Engineer: The target is a response regulator receiver protein from Methylocella: MTRAGEPPSKRILIVEDEPFVALSLVDTLSELGFDIAACVADVRGALEVIRREHLDGALLDVRLGSERIDPVAEMLDQRACPFIFTTGLGQADIPPEYANRAILQKPFGTAALVSMLDSVFGR

The starting nanobody, numbered sequentially along its chain, is: QVQLQESGGGLVQAGGSLRLSCAASGNNPWLASEGWYRQAPGKEREFVAGIWYHREAEADSVKGRFTISRDNAKNTVYLQMNSLKPEDTAVYYCAASASYGTPSYWGQGTQVTVSS

Predicted complex (target, then binder):
């Protein structure tokens, strides 16, 4: 059976160690029609997903406990995969080499999230 | 301003069950997420279970044993705790947030003690 293709859902990685934030992001992105490739809480998990999965984008918490997000951002850049930082401390917490990247400062609302998803990941 | 009040804690034998309730009151903003954290003596507060609209999540240590649910008509969230173990002994806190961020509202906590 051959199916006429609707466009495939964009596959998104979520990197977030706070369960309340992670749950809300998964729920919202799923309701908007994104395909959640994974939701991981640490750098190692994120790098493993990037290595084995095709990704169309990512949401990256800048700090994951004592770990920094830099290795994940670097790998996504090498693959030309767009990403949005989420941060509790805002621009000052962002590594200087990523100063021009899209940022959502926690706490943020649904309207800000939807607008940023449209702007960075497109439709 | 939201006030969260937990109830249902107590002493229970290992293998037993308890149901915690968290009633929300006050000048309620719409809450984006609600859930439960716990803190054992000398340990950091840890996530137990959470709920947002139509999705739930439980910490791995309680998955299959604890179930979170919500009654919107009563503004109440429940944590059904089954097959309790001594390591589940902790103060359980209800938590809520109106936005994407860490919880903004916390209850006072209710003690759960599981004896062997």
């Amino acid at each position: 059976m051959t199916r006429a293709g609707e466009p495939p859902s964009k596959r998104i990685l979520i990197v977030e160690d706070e369960p309340f934030v992670a749950l809300s992001l998964v729920d919202t992105l799923s309701e908007l029609g994104f395909d959640i490739a994974a939701c991981v809480a640490d750098v190692r998990g994120a790098l493993e997903v990037i290595r084995r999965e095709h990704l169309d984008g990512a949401l990256l918490d800048v700090r994951l406990g004592s770990e920094r997000i830099d290795p994940v951002a670097e790998m996504l850049d090498q693959r030309a995969c767009p990403f949005i930082f989420t941060t509790g401390l805002g621009q000052a917490d962002i590594p200087p080499e990523y100063a021009n990247r899209a940022i959502l400062q926690k706490p943020f609302g649904t309207a800000a999230l939807v607008s940023m998803l449209d702007s960075v990941f497109g439709r | 301003q939201v006030q969260l009040q937990e109830s249902g804690g107590g002493l229970v034998q290992a293998g037993g069950s308890l149901r915690l309730s968290c009633a929300a009151s006050g000048n309620n903003p719409w809450l984006a997420s609600e859930g439960w954290y716990r803190q054992a003596p000398g340990k950091e507060r840890e996530f137990v279970a959470g709920i947002w609209y139509h999705r739930e999540a439980e910490a791995d240590s309680v998955k299959g044993r604890f179930t979170i649910s919500r009654d919107n008509a009563k503004n109440t969230v429940y944590l059904q705790m089954n097959s309790l173990k001594p390591e589940d002994t902790a103060v359980y806190y209800c938590a809520a947030s109106a936005s994407y961020g860490t919880p903004s509202y916390w209850g006072q906590g209710t003690q759960v003690t599981v004896s062997s």

Analyst: All structures and binding effects discussed here are computed predictions, not measurements.

Engineer: What does Arg55→Val do in the binder's CDR2?

Analyst: It is predicted to be neutral. Arg55 lies against the target's Val26 and Asp27, forming a salt bridge with Asp27 and a hydrogen bond to Ser30. Valine gives up those bonds and rests against Leu23 and Asp27, while the binder's Ser33 gains a hydrogen bond to Ser24. The gains may offset the losses. The starting design remains the reference.

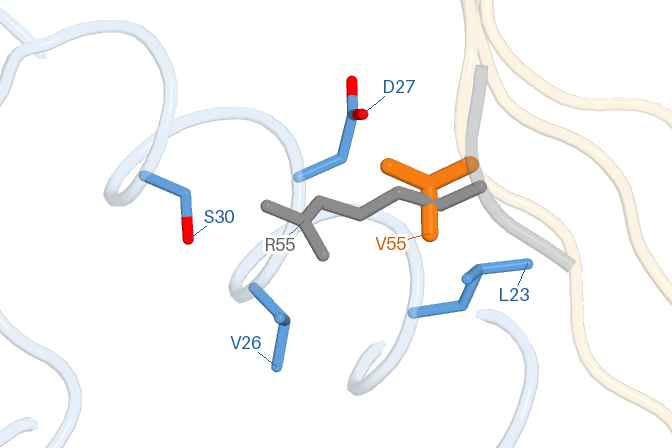
Arg55→Val beside Leu23, Val26, Asp27 and Ser30, with the old side chain gray, the new one orange and target residues blue. Only one of the repeated predictions is pictured each time, with dashes for its possible hydrogen bonds; the description keeps to bonds found in a majority of the models.

Engineer: And Ser99→Arg, in CDR3?

Analyst: That substitution is predicted to be beneficial. Serine only grazes the target's Pro107 and Phe108, whereas the long, positive arginine forms a salt bridge with Asp27, the likely source of the gain. The binder's Ala95 and Ser97 also settle against Phe20, although Tyr100 loses its backbone hydrogen bond to Phe108. This mutant becomes the reference.

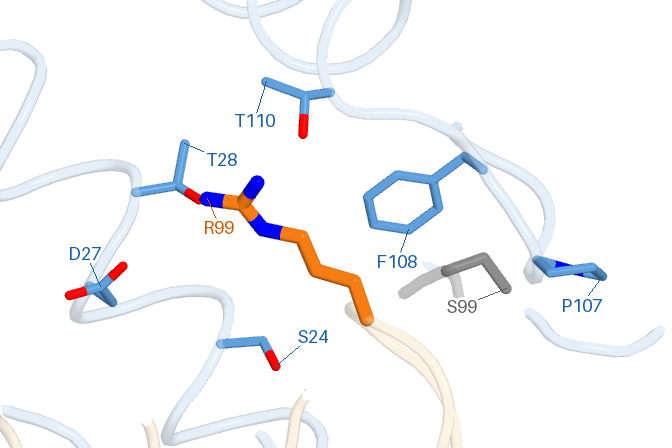
Ser99→Arg with the target's Asp27, Pro107 and Phe108.

Engineer: How does Gly35→Ser in CDR1 compare?

Analyst: It is predicted to be strongly deleterious. Gly35 just brushes the target's Phe20, and with serine there is no reliable model of the complex. Glycine has no side chain, so even a small addition may crowd that aromatic ring. Glycine stays.

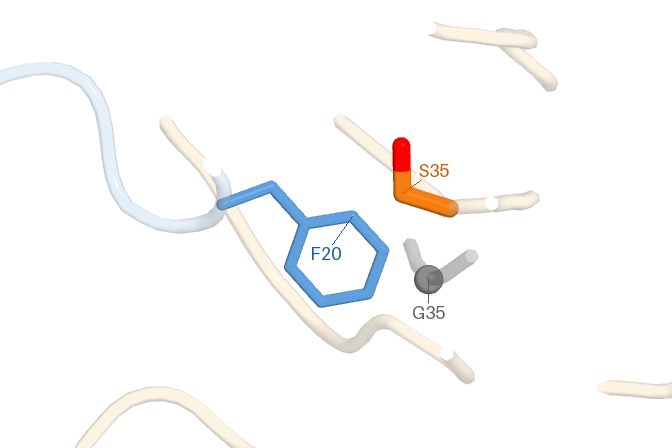
Gly35→Ser next to the target's Phe20.

Engineer: What about Arg99→His in CDR3?

Analyst: The prediction is deleterious. Histidine leans on the target's Pro107 and forms no salt bridge with Asp27, presumably because it is shorter and mostly uncharged. The binder's His54 picks up contacts with Asp27 and Glu31, but Ser33 and Tyr100 lose their hydrogen bonds to Ser24. The reference keeps arginine.

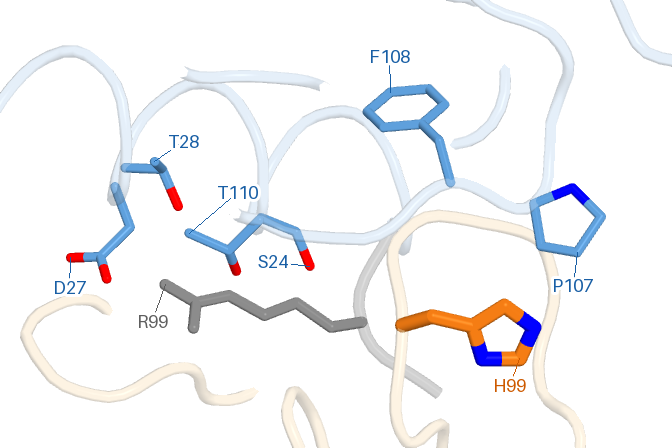
Arg99→His with the target's Ser24, Asp27 and Pro107.

Engineer: And Arg99→Tyr?

Analyst: Tyrosine is also predicted to be deleterious. Its ring lies against the target's Pro107 and Phe108, but the salt bridge disappears, and the binder's Phe47 and Ala95 lose touch with Phe20. Serine, histidine and tyrosine all trail arginine, which suggests that reaching Asp27 with a positive charge matters more than touching that loop. Arg99 is retained.

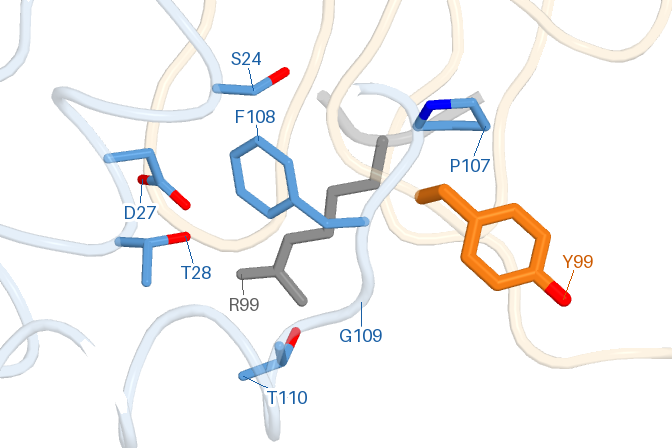
Arg99→Tyr with the target's Asp27, Pro107 and Phe108.

Engineer: What happens with Gly35→Lys in CDR1?

Analyst: A strongly deleterious effect is predicted. Glycine's light contact with the target's Phe20 gives way to a complex that cannot be modelled with confidence. Lysine probably needs more room than the site offers, and would put a charge beside a hydrophobic ring. It is not kept.

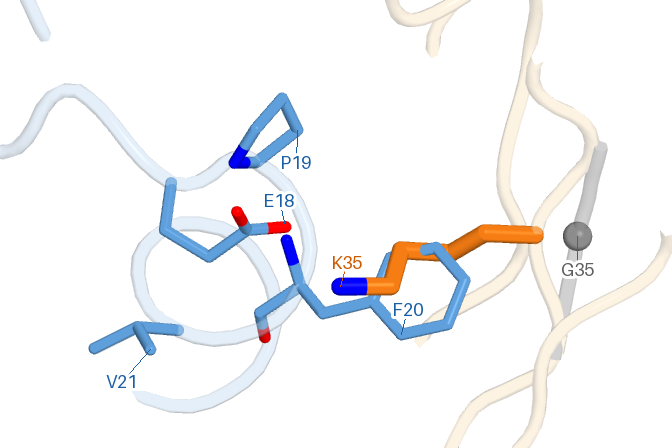
Gly35→Lys laid onto the reference pose, near the target's Glu18, Pro19, Phe20 and Val21.

Engineer: What does Ala95→Phe do at the base of CDR3?

Analyst: It is predicted to be strongly deleterious. Alanine's methyl group sits against the target's Phe20, and the mutant has no dependable binding pose. Aromatic rings can stack well, but this one may take the space Phe20 itself needs. The reference is unchanged.

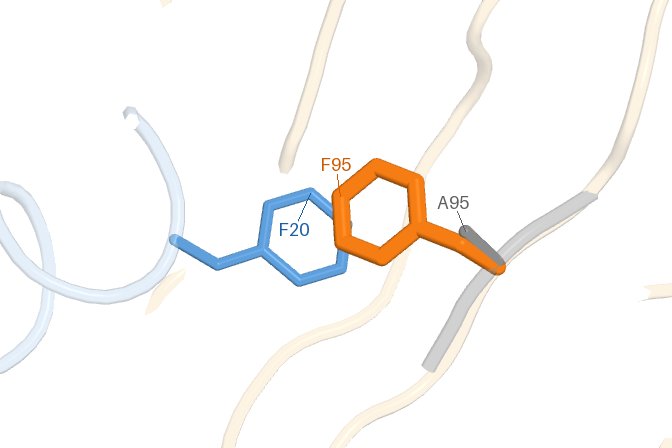
Ala95→Phe laid onto the reference pose, beside the target's Phe20.

Engineer: How about Gly50→His in CDR2?

Analyst: This mutant is predicted to be strongly deleterious as well. Gly50 makes only faint contact with the target's Leu23, and histidine leaves the binder's placement uncertain. A plausible reading is that the target's helix passes too close to admit a ring. Gly50 stays.

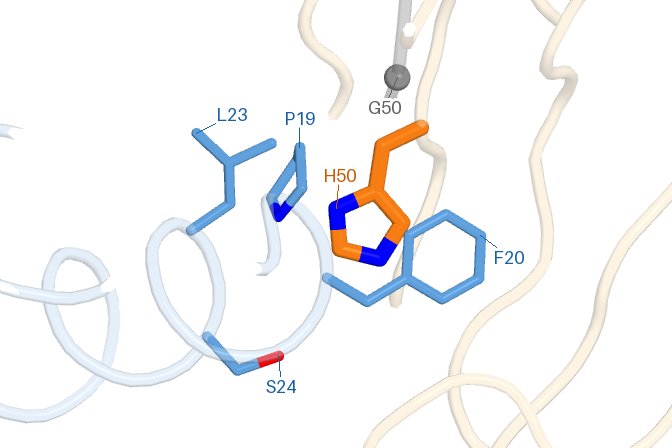
Gly50→His near the target's Pro19, Phe20, Leu23 and Ser24.

Engineer: And Gly101→Ser in CDR3?

Analyst: It is predicted to be beneficial. Glycine and serine both just skim the target's Phe20 and Val21, so the contacts do not explain the gain. Serine allows fewer backbone shapes and might steady the loop, but that is conjecture. The mutant, carrying Arg99 and Ser101, is the new reference.

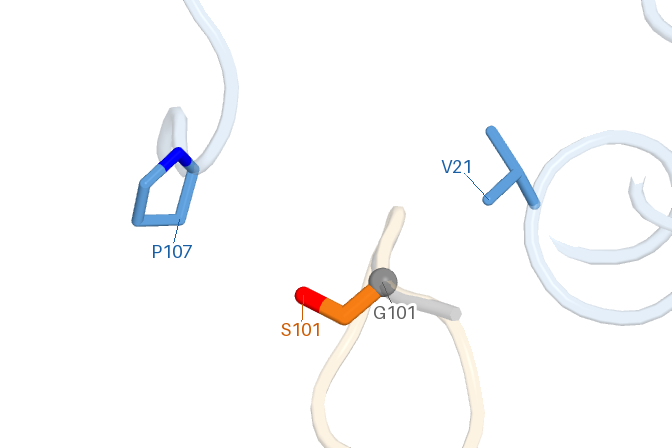
Gly101→Ser with the target's Val21 and Pro107.

Engineer: What does Gly35→Ser do in this background?

Analyst: Again it is predicted to be strongly deleterious. Glycine still sits at the edge of the target's Phe20, and serine again yields no trustworthy complex. The change in CDR3 apparently does nothing to relax this CDR1 position, so glycine remains.

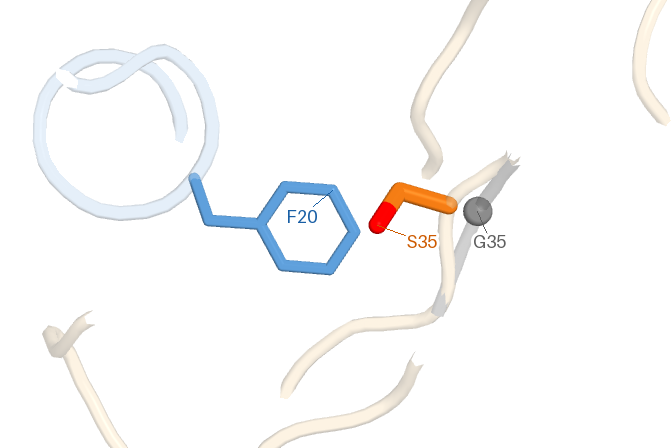
Gly35→Ser laid onto the reference pose, next to the target's Phe20.

Engineer: What about Ser33→Lys, also in CDR1?

Analyst: The substitution is predicted to be deleterious. Ser33 touches the target's Phe20 and hydrogen-bonds to Ser24. Lysine keeps both interactions and adds a hydrogen bond to the Phe20 backbone, while the binder's Arg55 loses its bond to Ser30. The contacts give no clear reason for the decline, though partly burying a charge could cost more than the new bond returns. Serine is kept.

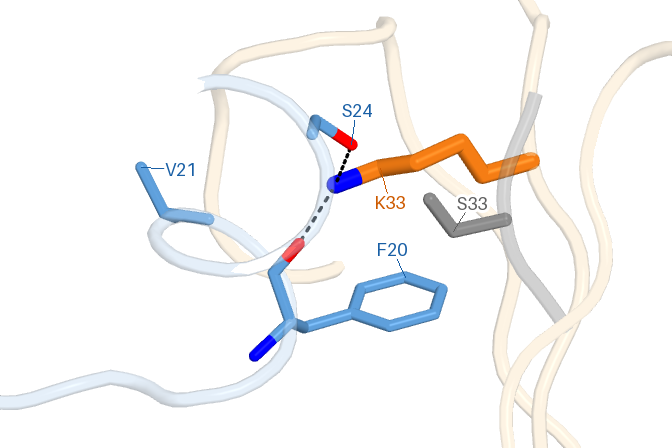
Ser33→Lys with the target's Phe20, Val21 and Ser24.

Engineer: And Ser33→Pro?

Analyst: Proline is predicted to be deleterious too. It makes no lasting contact with the target, so serine's interactions with Phe20 and Ser24 are gone, and the binder's Tyr100 comes away from Gly109. Proline cannot donate a hydrogen bond and may reshape the loop. The reference keeps Ser33, whose small polar side chain seems to suit the site.

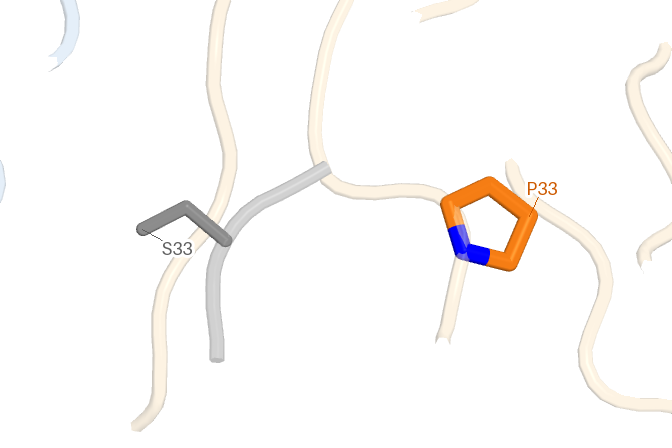
Ser33→Pro with the old binder laid onto the new pose and no target residue close enough to draw.

Engineer: How does Ala95→Trp in CDR3 fare?

Analyst: It is predicted to be strongly deleterious. Alanine only lightly touches the target's Phe20 in this reference, yet tryptophan produces no convincing pose. As with phenylalanine, bulk is the likely problem: a light contact need not mean spare room. Ala95 stays.

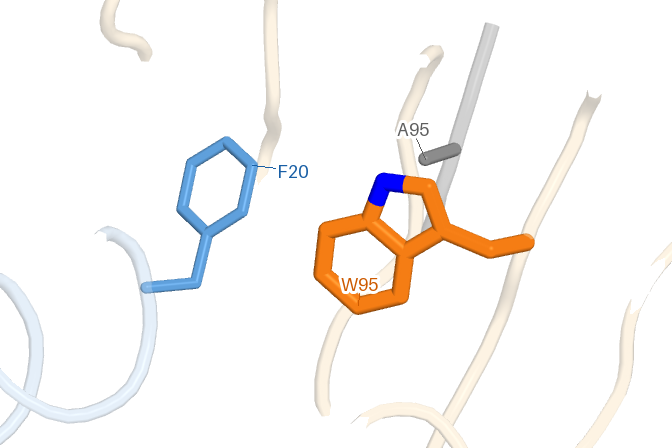
Ala95→Trp beside the target's Phe20.

Engineer: What is the effect of Tyr100→Leu in CDR3?

Analyst: The predicted effect is strongly deleterious. Tyr100 nestles between the target's Ser24, Leu25 and Thr28 on one side and Phe108, Gly109, Thr110 and Leu113 on the other, hydrogen-bonding to both threonines. Leucine keeps the backbone bond to Ser24 and the packing on Ser24, Leu25 and Phe108, but loses the rest. A new salt bridge from the binder's Arg99 to Glu31 does not compensate. The pocket seems to need tyrosine's reach and polar tip, so tyrosine remains.

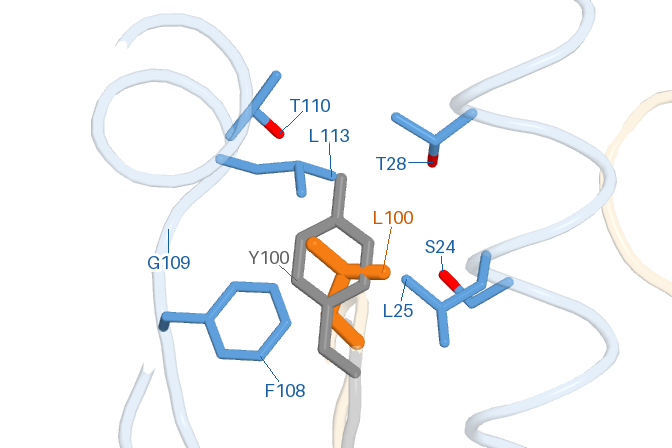
Tyr100→Leu among the target's Ser24, Leu25, Thr28, Phe108, Gly109, Thr110 and Leu113.

Engineer: And Gly35→Leu in CDR1?

Analyst: Leucine is predicted to be strongly deleterious. Where glycine brushes the target's Phe20, this mutant gives no credible complex. Polar, charged and hydrophobic replacements share that result, pointing to a lack of space or a need for glycine's backbone flexibility. The reference stands.

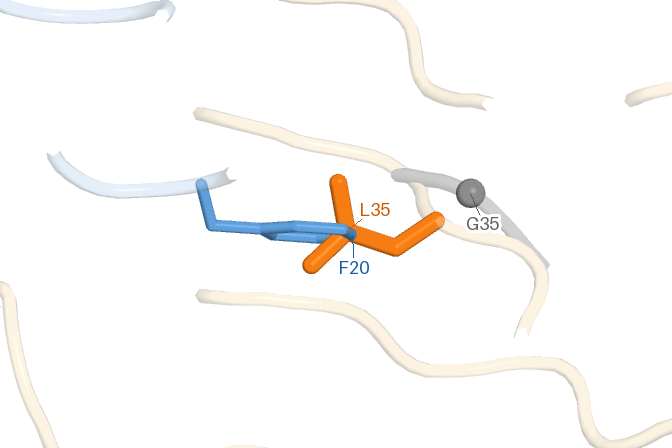
Gly35→Leu laid onto the reference pose, next to the target's Phe20.

Engineer: What about Ser101→Val in CDR3?

Analyst: This one is predicted to be strongly deleterious. Serine lies lightly against the target's Phe20 and Val21, and with valine the binding pose is unresolved. Although those neighbors are hydrophobic, valine branches right beside the backbone and may crowd them or distort the loop. Ser101 is retained.

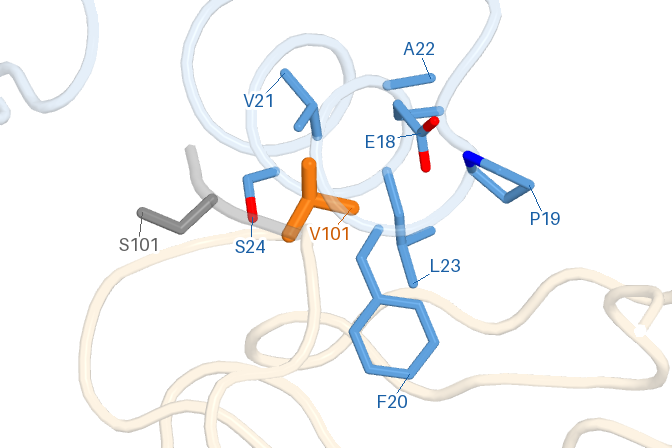
Ser101→Val laid onto the reference pose, near the target's stretch from Glu18 to Ser24.

Engineer: How does Trp52→Leu in CDR2 compare?

Analyst: It is predicted to be beneficial. Tryptophan contacts the target's Leu23 and Asp27 and hydrogen-bonds to Asp27. Leucine gives up that bond but lies along Leu23, Ser24 and Asp27. The binder's Tyr53 now meets Asp27 and Arg99 bonds to the Ser24 backbone, while Arg55 loses its bond to Ser30. The smaller hydrophobic side chain may let the binder seat better on the helix. This mutant becomes the reference.

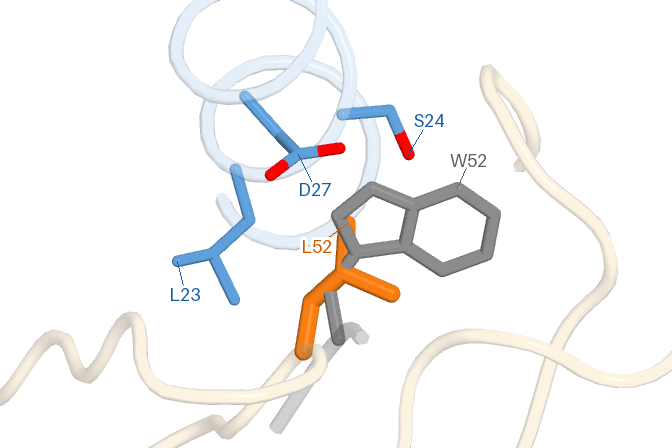
Trp52→Leu against the target's Leu23, Ser24 and Asp27.

Engineer: And its neighbor, Tyr53→Arg?

Analyst: The prediction is neutral. Tyrosine rests on the target's Asp27, whereas arginine forms salt bridges with Asp27 and Glu31. The binder's Ser33 gains a hydrogen bond to the Phe20 backbone, and Arg99 loses its bond to the Ser24 backbone. With Arg55 and Arg99 already serving this acidic patch, more positive charge may add little. Tyr53 stays.

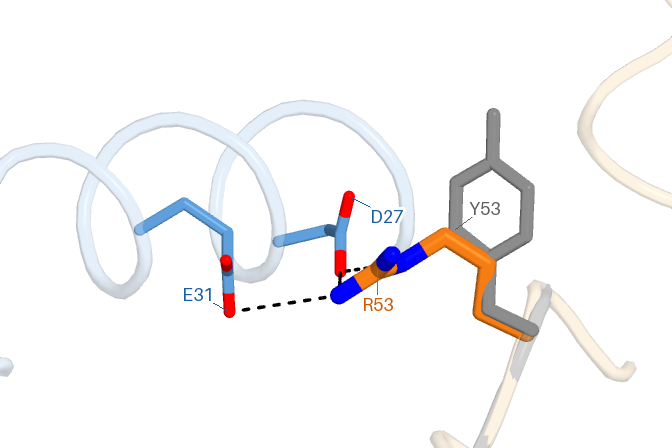
Tyr53→Arg with the target's Asp27 and Glu31.

Engineer: What does Arg55→Val in CDR2 do on this reference?

Analyst: Once more it is predicted to be neutral. Valine trades arginine's salt bridges to the target's Asp27 and Glu31 for hydrophobic contact with Leu23, while still touching Val26 and Asp27. The binder's Tyr53 and Ala57 lose their contacts with Asp27 and Leu23, respectively. Either chemistry appears acceptable here, and Arg55 is kept.

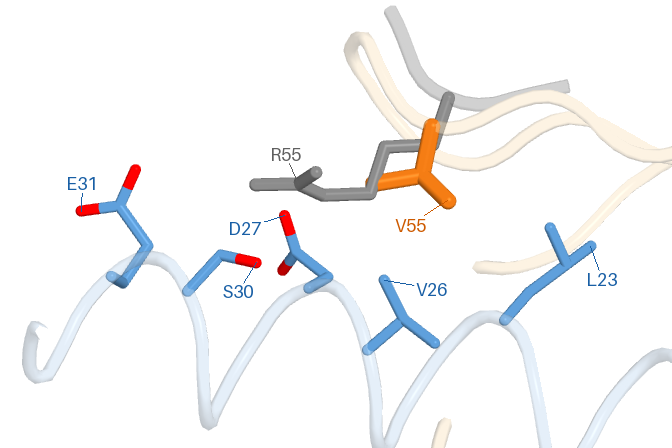
Arg55→Val with the target's Leu23, Val26, Asp27, Ser30 and Glu31.

Engineer: Which design is best overall?

Analyst: The one combining Trp52→Leu, Ser99→Arg and Gly101→Ser. It is predicted to be far better than the start, with a confidently modelled interface. Its sequence is: QVQLQESGGGLVQAGGSLRLSCAASGNNPWLASEGWYRQAPGKEREFVAGILYHREAEADSVKGRFTISRDNAKNTVYLQMNSLKPEDTAVYYCAASARYSTPSYWGQGTQVTVSS

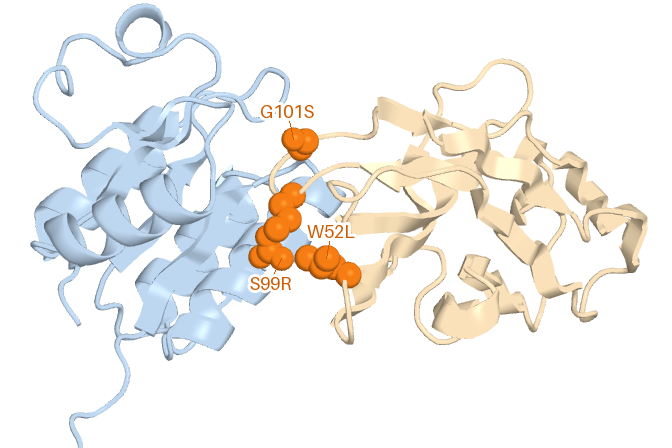
The final complex, with the target pale blue, the binder pale orange and side chains that differ from the start as orange spheres.

Engineer: So what does this target want from a binder?

Analyst: The predictions favor a close fit around the target's Phe20, supplied by the binder's framework Tyr37 and Phe47 together with Ser33, Ala95, Ser97 and Pro103. They favor tyrosine at binder position 100, bridging the helix and the Phe108 loop and hydrogen-bonding to Thr28 and Thr110. Position 99 does best with arginine reaching Asp27, position 52 with leucine rather than tryptophan along Leu23 and Ser24, and position 101 with serine. Positions 53 and 55 are more tolerant, and salt bridges there bring no clear predicted advantage.

The predictions argue against replacing Gly35, putting rings at 50 or 95, shortening Tyr100 to leucine, or using valine at 101 and lysine or proline at 33. Near the target's Phe20 and Leu23, small residues that seem to contribute little may be what leaves room for the target to fit.